Reading one helical face of an Abi-like protein, mutation by mutation

Today's target is an Abi-like family protein from Hyphomonas, and the binder is a small helical protein of 76 residues. The problem this site poses is one of mixed chemistry. Much of the surface is greasy, built from leucine, valine, isoleucine and phenylalanine side chains on target helices. Charged residues are scattered among them, and at one end sits a turn rich in tyrosine and proline. A binder has to cover the greasy part without leaving the charged groups poorly matched.

Everything here was computed, the structures and the outcomes alike: a model judged how well it expected each design to engage the target, and nothing was measured in a laboratory.

The target sequence: MLYDKPPTSGDEQISLLKGRGLVCADEALVRRWLVTVGYYRLSAYWLPYELPPPVGQTRSKTFAPDTPFESIVDIYTFDRQLRLLVTEAIER

The starting binder: QSRIDRILEKIKELFKKFIEKHGPEDVQEKLEKALEEIVKDFKKESDGDDDEDLKKLDKLLRKLIKAVFKEFAGSR

Structure prediction before any mutation:
């Protein structure tokens, strides 16, 4: 499991995600996001794109077919945009 | 138009743009319906008091994100 063995580099993390079926068309972009946001923080946003877990397990650790990394970035960015919008509204 | 109504319009616009970019058509339809229900419920709970309604916006945002996770997890 990923929590038992921290990844040592962005390239190792990309290889792991690709092995699980994530589509990483622009690997330089993927590496940049992994470095700037962090693997484990981003992982919270890719859980919805994993196939359903087998009965009795918490995760499948396998991405649904044709899941692009950009979709994960989009949901992360969306969550951030919503939070900023409400914060700005409260301050006015 | 109230401050809350203007904010809700911006949230709906942002959420609809997100929906258009993501998922198969059935997921998009479910998220559109979820958006309508979440906003409808928020307006039913709103009394027009700006300060209390602003605090309820955080609950609305959590419901929206939860709806996204639910439908994406269920769309496989």
């Amino acid at each position: 499991m990923l929590y038992d063995k921290p990844p040592t580099s962005g390239d190792e993390q990309i290889s792991l995600l690709k092995g699980r079926g994530l589509v990483c068309a622009d690997e330089a972009l993927v590496r940049r996001w992994l470095v700037t946001v962090g693997y484990y923080r981003l992982s919270a946003y890719w859980l919805p794109y994993e196939l359903p877990p087998p009965v009795g397990q918490t995760r499948s650790k396998t991405f649904a077919p044709d899941t692009p990394f950009e979709s994960i970035v989009d949901i992360y960015t969306f969550d951030r945009q919503l939070r900023l919008l409400v914060t700005e509204a409260i301050e006015r | 138009q109230s401050r809350i109504d203007r904010i809700l319009e911006k949230i709906k616009e942002l959420f609809k743009k997100f929906i258009e970019k993501h998922g198969p058509e059935d997921v998009q339809e479910k998220l559109e319906k979820a958006l309508e229900e979440i906003v409808k419920d928020f307006k039913k709970e709103s009394d027009g008091d700006d300060d209390e309604d602003l605090k309820k916006l955080d609950k609305l945002l959590r419901k929206l994100i939860k709806a996204v996770f639910k439908e994406f997890a269920g769309s496989r």

In the starting model, binder helices 1 and 3 lay on the target. From helix 1, Ile7, Lys10, Ile11, Leu14, Phe15 and Phe18 ran along target residues from Ala89 back to Asp74. From helix 3, Leu54, Leu61, Ile65, Phe69 and Phe72 covered a parallel strip from Ile90 to Tyr49. Arg3 and Arg76 sat near the two ends. Each trial changed the current lead, and only a better prediction replaced it.

The first trial carried four mutations: lysine 10 to leucine, phenylalanine 18 to alanine, leucine 54 to isoleucine and arginine 76 to proline. When introduced into this binder together, they were predicted to impair binding to the target severely. In the lead, Lys10 lay on target Leu85, Phe18 on Asp74, Ile75 and Phe78, Leu54 on Ile90, and Arg76 on Tyr49. The model could not place the mutant reliably, so there were no new contacts to read. Losing the large ring at 18 may have hurt, but the four were never separated. The start remained the current lead.

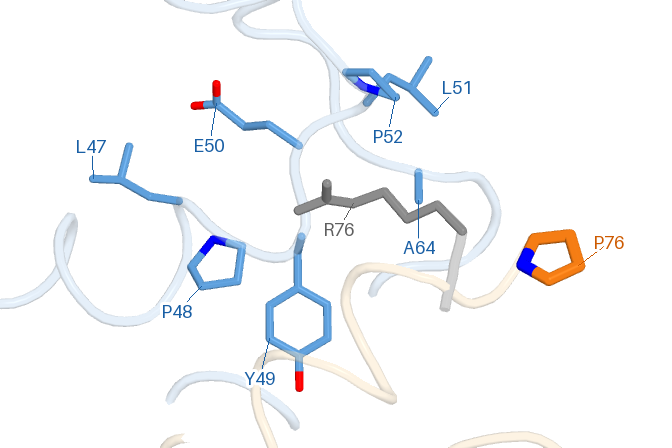
Close-up of arginine 76 to proline, with the old side chain in gray, the new one in orange and target residues Leu47, Pro48, Tyr49, Glu50, Leu51, Pro52 and Ala64 in blue. In every panel, a dashed line is a polar contact in that particular model; a bond that most other predictions lack is treated as absent in the text.

The second trial combined arginine 3 to alanine, isoleucine 7 to leucine, lysine 10 to arginine and leucine 54 to methionine, all on the helical face. The set left the binder's predicted hold on the target about as it was in the current lead. Arg3 had hydrogen-bonded to the backbone of target Ala89 and Arg92, and Ala3 lost that. Leu7, however, now touched Leu85 and Val86 as well as Ala89, Arg10 added a salt bridge with Glu88, and Met54 moved from Ile90 to Ala89. Gains and losses may simply have offset each other. The lead did not change.

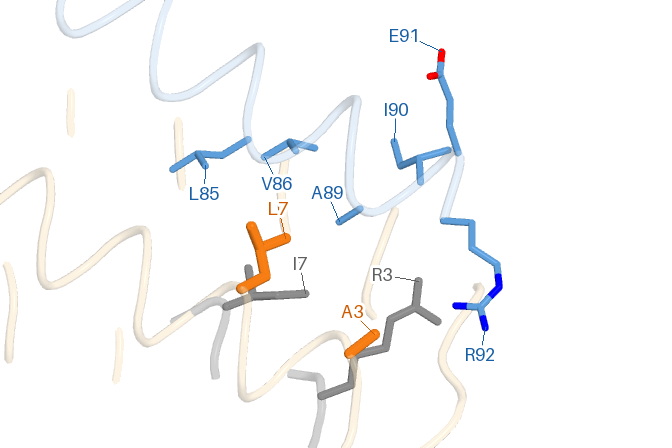
Close-up of arginine 3 to alanine and isoleucine 7 to leucine, with target residues Leu85, Val86, Ala89, Ile90, Glu91 and Arg92.

Next came lysine 10 to arginine on helix 1, with leucine 61 to phenylalanine and phenylalanine 69 to tryptophan on helix 3. The predicted outcome for engagement of the target was a loss. Leu61 had covered target Leu82 and Val86, and Phe69 had rested on Pro48. The mutant could not be positioned with confidence, so its contacts are unknown. Two bulkier side chains on helix 3 may have been hard to fit, though the trial cannot say which mutation mattered. The lead stayed in place.

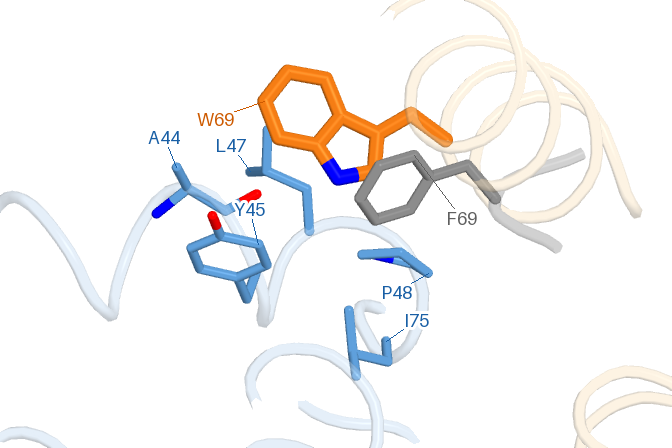
Close-up of phenylalanine 69 to tryptophan, with target residues Ala44, Tyr45, Leu47, Pro48 and Ile75.

The fourth trial took arginine 3 to lysine, histidine 22 to asparagine, leucine 61 to valine and alanine 73 to serine. Their joint effect on target engagement was predicted to be an improvement over the current lead. Lys3 kept a hydrogen bond to the backbone of target Ala89. Asn22, near the end of helix 1, still touched Asp74 but lost the hydrogen bond His22 had made. Val61 kept Leu82 and gave up Val86, while residue 73 hardly met Pro48 either way. On balance the contacts thinned, so they do not explain the gain, and no single mutation can claim it. All four were carried forward as the new lead.

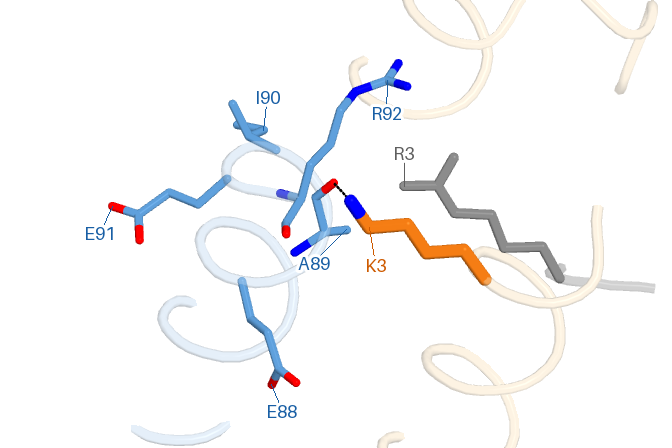
Close-up of arginine 3 to lysine, with target residues Glu88, Ala89, Ile90, Glu91 and Arg92.

We then had a single mutation, phenylalanine 69 to methionine, on helix 3. Predicted binding affinity following it turned out lower. Phe69 sat against target Tyr45, Pro48 and Ile75; Met69 kept the first two and lost Ile75. Methionine is greasy but has no ring, so it probably made a poorer partner for this tyrosine and proline corner. Phenylalanine stayed in the lead.

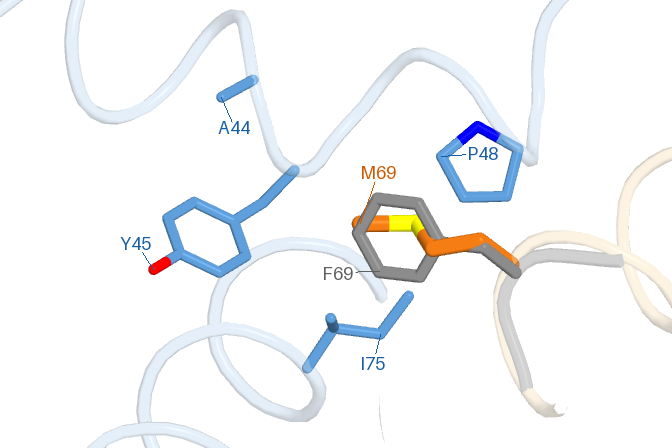
Close-up of phenylalanine 69 to methionine, with target residues Ala44, Tyr45, Pro48 and Ile75.

Three helix 3 mutations followed: aspartate 58 to glutamine, lysine 66 to arginine and serine 73 to alanine. As long as all three were included, the binder was expected to track the current lead closely. Asp58 had only grazed target Arg83 and Val86, whereas Gln58 lay properly against Val86. Residue 66 made no lasting contact before or after, and residue 73 stayed at the fringe near Pro48. These were modest changes at lightly used positions, which may be why so little moved. None was kept.

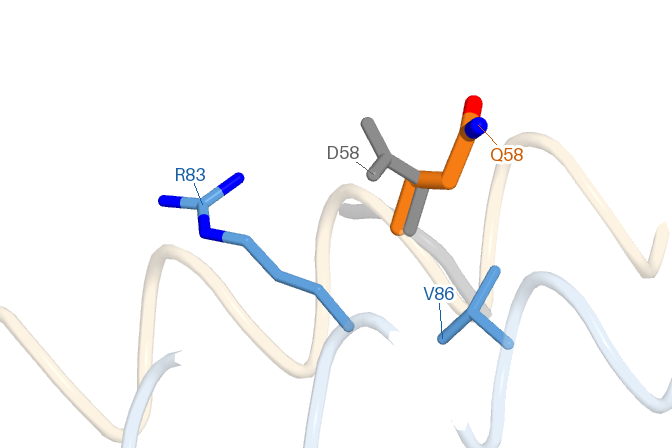
Close-up of aspartate 58 to glutamine, with target residues Arg83 and Val86.

The seventh trial reshaped the greasy core: isoleucine 11 to valine and phenylalanine 15 to valine on helix 1, valine 61 to isoleucine and phenylalanine 72 to tryptophan on helix 3. When introduced into this binder together, they were predicted to impair binding badly. Ile11 had covered target Leu82 and Leu85, Phe15 had met Phe78, Val61 had met Leu82, and Phe72 had met Tyr49. No trustworthy placement came back for the mutant. Phe15 giving up its ring opposite Phe78 is a plausible culprit, but only one of four. The lead was untouched.

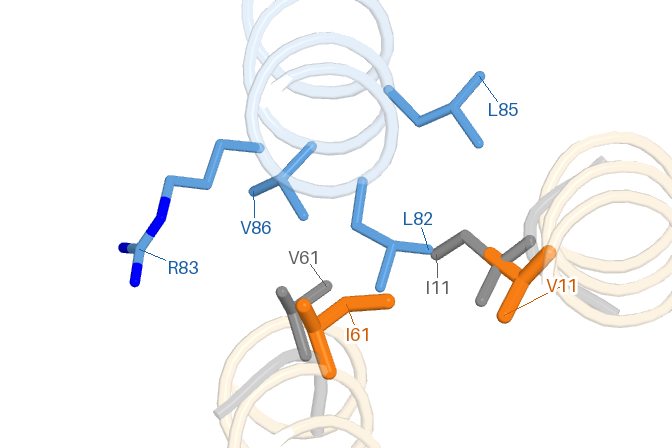
Close-up of isoleucine 11 to valine and valine 61 to isoleucine, with target residues Leu82, Arg83, Leu85 and Val86.

Then lysine 10 to tyrosine, aspartate 58 to glutamate and valine 61 to alanine were tried together. This trio left the binder's predicted hold on the target looser than the current lead's. Tyr10 still touched target Leu85 but lost the salt bridge Lys10 made with Glu88. Glu58 gained contact with Val86, and Ala61 still met Leu82. Alanine is smaller than valine and probably filled less space there, though the trio was not taken apart. The lead stood.

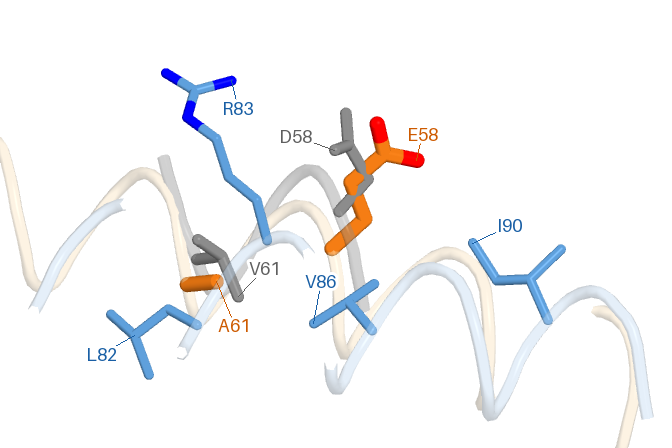
Close-up of aspartate 58 to glutamate and valine 61 to alanine, with target residues Leu82, Arg83, Val86 and Ile90.

The ninth trial was phenylalanine 18 to tyrosine, on helix 1. The predicted outcome for engagement of the target was essentially no change. Both side chains lay against the same three target residues, Asp74, Ile75 and Phe78. Tyrosine keeps the ring and adds a hydroxyl, so the likely reading is that the ring does the work and the hydroxyl adds little. Phenylalanine remained.

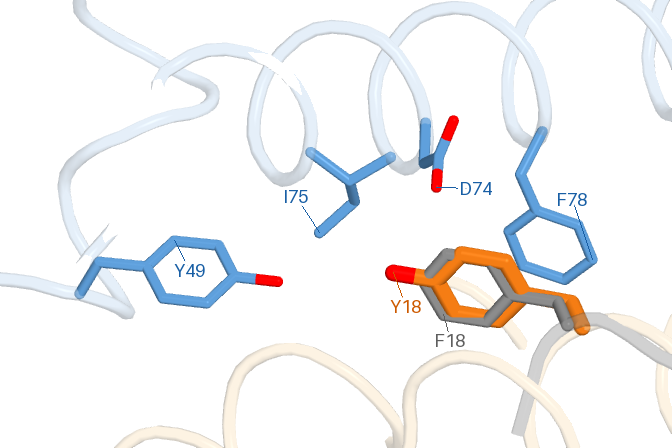
Close-up of phenylalanine 18 to tyrosine, with target residues Tyr49, Asp74, Ile75 and Phe78.

On helix 3, isoleucine 65 to asparagine came next. Its effect on target engagement was predicted to be a reduction from the current lead. Ile65 had sat against target Phe78 and Asp79. Asn65 made a hydrogen bond to Asp79 but lost Phe78. The polar gain probably did not repay the greasy contact given up. Isoleucine was retained.

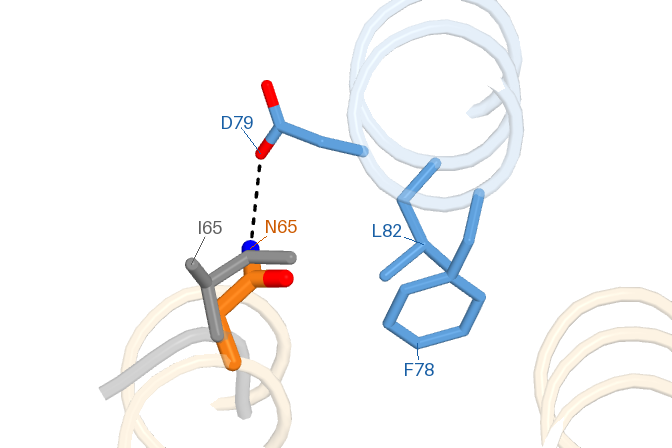
Close-up of isoleucine 65 to asparagine, with target residues Phe78, Asp79 and Leu82.

Leucine 14 to arginine put a charge in the middle of helix 1. Predicted binding affinity following this mutation turned out about unchanged. Leu14 had touched target Gln81, Leu82 and Leu85. Arg14 kept the first two, exchanged Leu85 for Phe78, and added a hydrogen bond to Gln81. Arginine has a long, partly greasy stem, which may be how it was tolerated here. Leucine stayed in the lead.

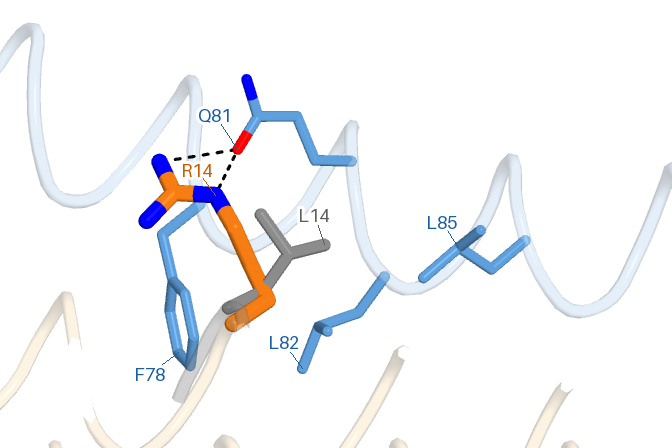
Close-up of leucine 14 to arginine, with target residues Phe78, Gln81, Leu82 and Leu85.

The twelfth trial returned to helix 3 with isoleucine 65 to tyrosine. As long as this mutation was included, the binder was expected to underperform the current lead. Tyr65 kept target Phe78 and hydrogen-bonded to Asp79, yet Asn22 lost Asp74 and Phe69 lost Tyr45. The larger ring may have disturbed its neighbors. With asparagine also predicted worse, a hydrogen bond to Asp79 looks like poor compensation for isoleucine, which was kept.

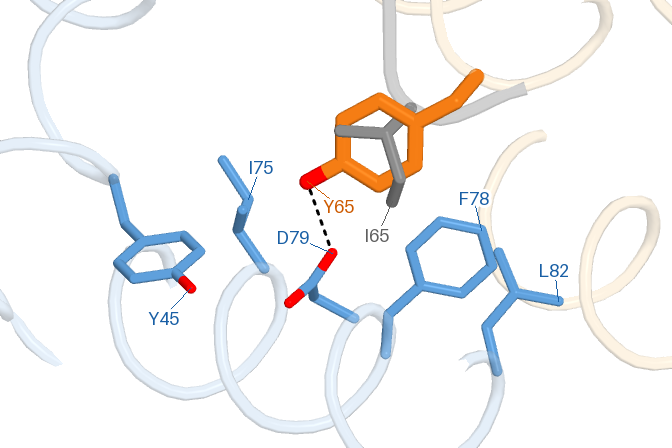
Close-up of isoleucine 65 to tyrosine, with target residues Tyr45, Ile75, Phe78, Asp79 and Leu82.

Lysine 10 to isoleucine was then tested alone on helix 1. When introduced into this binder, it was predicted to have almost no effect on binding to the target. Lys10 touched target Leu85 and formed a salt bridge with Glu88; Ile10 kept only the contact with Leu85. The greasier side chain may have made up for the missing charge. The lead kept its lysine.

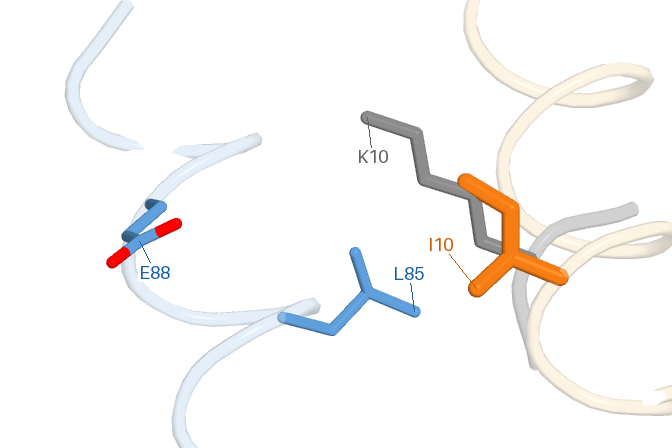
Close-up of lysine 10 to isoleucine, with target residues Leu85 and Glu88.

The next four mutations were lysine 10 to glutamate, isoleucine 11 to leucine, phenylalanine 72 to arginine and serine 73 to asparagine. Together they left the binder's predicted hold on the target far looser than the current lead's. Individually the new contacts looked respectable: Glu10 bridged to target Arg92, Leu11 added Val86, Arg72 hydrogen-bonded to Tyr49, and Asn73 hydrogen-bonded to the backbone of Pro48. Yet Lys3, Asn22 and Arg76 each lost a contact. Those losses hardly account for so large a drop, and the combination hides its source. It was set aside.

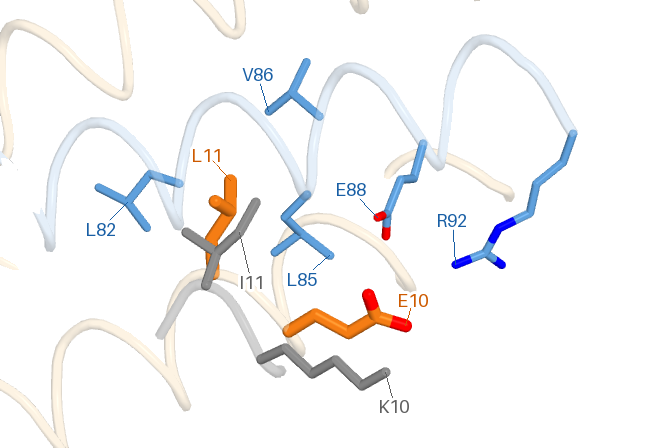
Close-up of lysine 10 to glutamate and isoleucine 11 to leucine, with target residues Leu82, Leu85, Val86, Glu88 and Arg92.

Position 14 came up again, this time leucine 14 to isoleucine. The predicted outcome for engagement of the target was an improvement. Ile14 held target Gln81 and Leu82 and took Phe78 in place of Leu85. Arg14 had reached Phe78 too without a gain, so that contact alone is not the answer. Isoleucine's branched shape may have suited its surroundings better, since Ile65 also gained Arg83 and Val68 gained Phe78. Ile14 entered the lead.

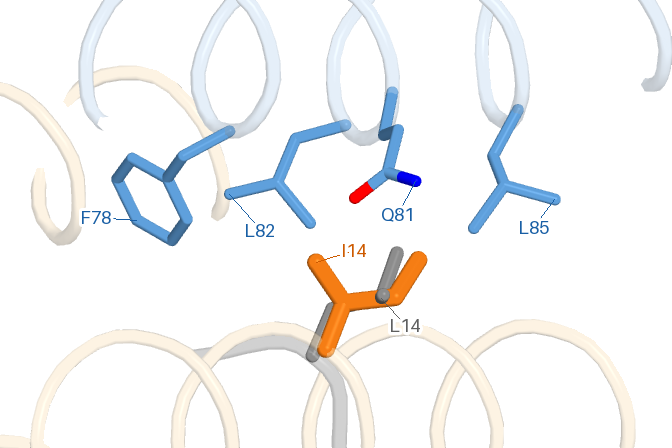
Close-up of leucine 14 to isoleucine, with target residues Phe78, Gln81, Leu82 and Leu85.

Helix 3 was then given phenylalanine 69 to serine. Its effect on target engagement was predicted to be a large reduction from the current lead. Phe69 had spanned target Tyr45, Pro48 and Ile75, and Ser69 reached only Pro48. Serine is small and polar, and probably left much of this greasy corner uncovered. The lead kept phenylalanine.

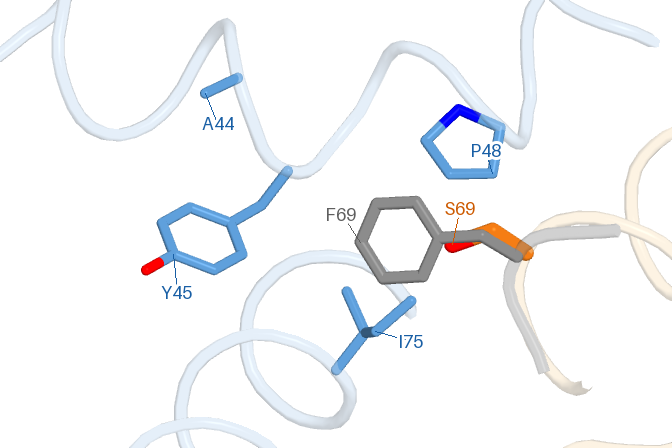
Close-up of phenylalanine 69 to serine, with target residues Ala44, Tyr45, Pro48 and Ile75.

At the tail of the binder, in the loop after helix 3, arginine 76 became glutamine. Predicted binding affinity following arginine 76 to glutamine turned out higher. Arg76 had rested on target Tyr49 and Ala64. Gln76 kept both, touched Glu50, and made a hydrogen bond to the backbone of Pro48. An uncharged polar side chain probably suits this turn, where backbone is available to bond. Gln76 joined the lead.

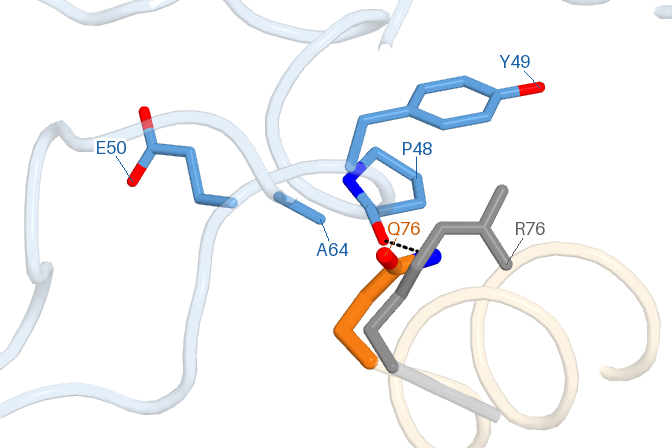
Close-up of arginine 76 to glutamine, with target residues Pro48, Tyr49, Glu50 and Ala64.

The eighteenth trial paired lysine 10 to arginine and lysine 12 to glutamine on helix 1 with aspartate 58 to glutamine on helix 3. As long as all three were included, the binder was expected to outbind the current lead. Arg10 stayed on target Leu85, and residue 12 had no lasting contact before or after. Gln58 moved from grazing Val86 to lying against Val86 and Ile90, while Ile7 lost Ala89 and Val61 lost Val86. A longer, uncharged side chain at 58 may suit that greasy patch, but the same change had made little difference in other company, so credit stays shared. All three were adopted.

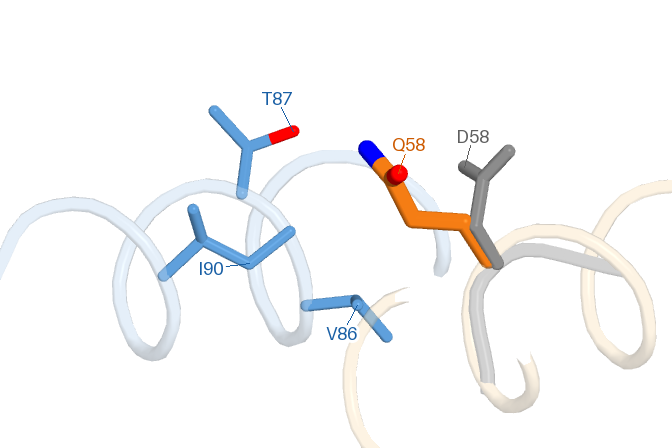
Close-up of aspartate 58 to glutamine, with target residues Val86, Thr87 and Ile90.

That design finished as the overall best, predicted to be far better than the start.

The final binder: QSKIDRILERIQEIFKKFIEKNGPEDVQEKLEKALEEIVKDFKKESDGDDDEDLKKLQKLVRKLIKAVFKEFSGSQ

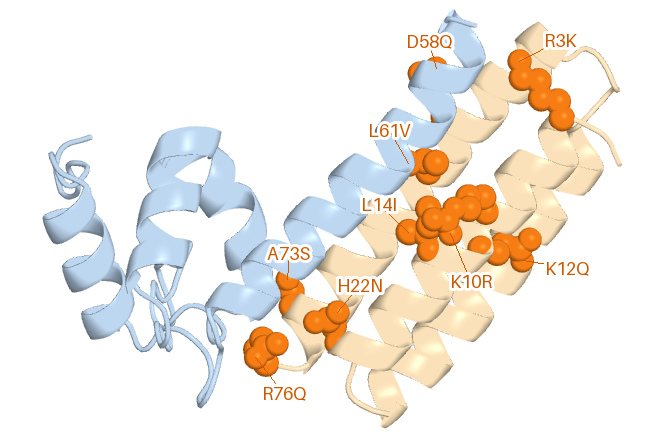
The whole final complex, with the target in pale blue, the binder in pale orange, and the side chains that differ from the start as orange spheres.

So what does this target want from a binder? The predictions favor a greasy, well-shaped stripe along two helices. The clearest case is position 69, against target Tyr45, Pro48 and Ile75: phenylalanine beat methionine and, by a wide margin, serine, each tested alone. Tryptophan also fared worse, but only in company. At 65, keep isoleucine beside Asp79 and Arg83, since asparagine and tyrosine both lost ground alone. At 14, isoleucine was favored over leucine, with arginine merely tolerated. At 18, an aromatic ring is the safe choice, as phenylalanine and tyrosine were about equal.

At the Pro48 to Glu50 turn, glutamine 76 was favored over arginine, and proline appeared only in a set that failed badly. Position 10 is more forgiving: isoleucine matched lysine, and arginine's results varied with its partners. Glutamate and leucine there belonged to sets that fell far.

Other lessons carry more doubt. Lysine 3, asparagine 22 and valine 61 arrived together in a better design, and glutamine 58 succeeded in one set and was neutral in another. Changes to Ile11, Phe15 and Phe72 appeared only within sets that did far worse, so caution there is sensible but unproven. Above all, avoid trading greasy cover for a lone hydrogen bond in the middle of this face, and avoid altering several core positions at once, because the result then teaches very little.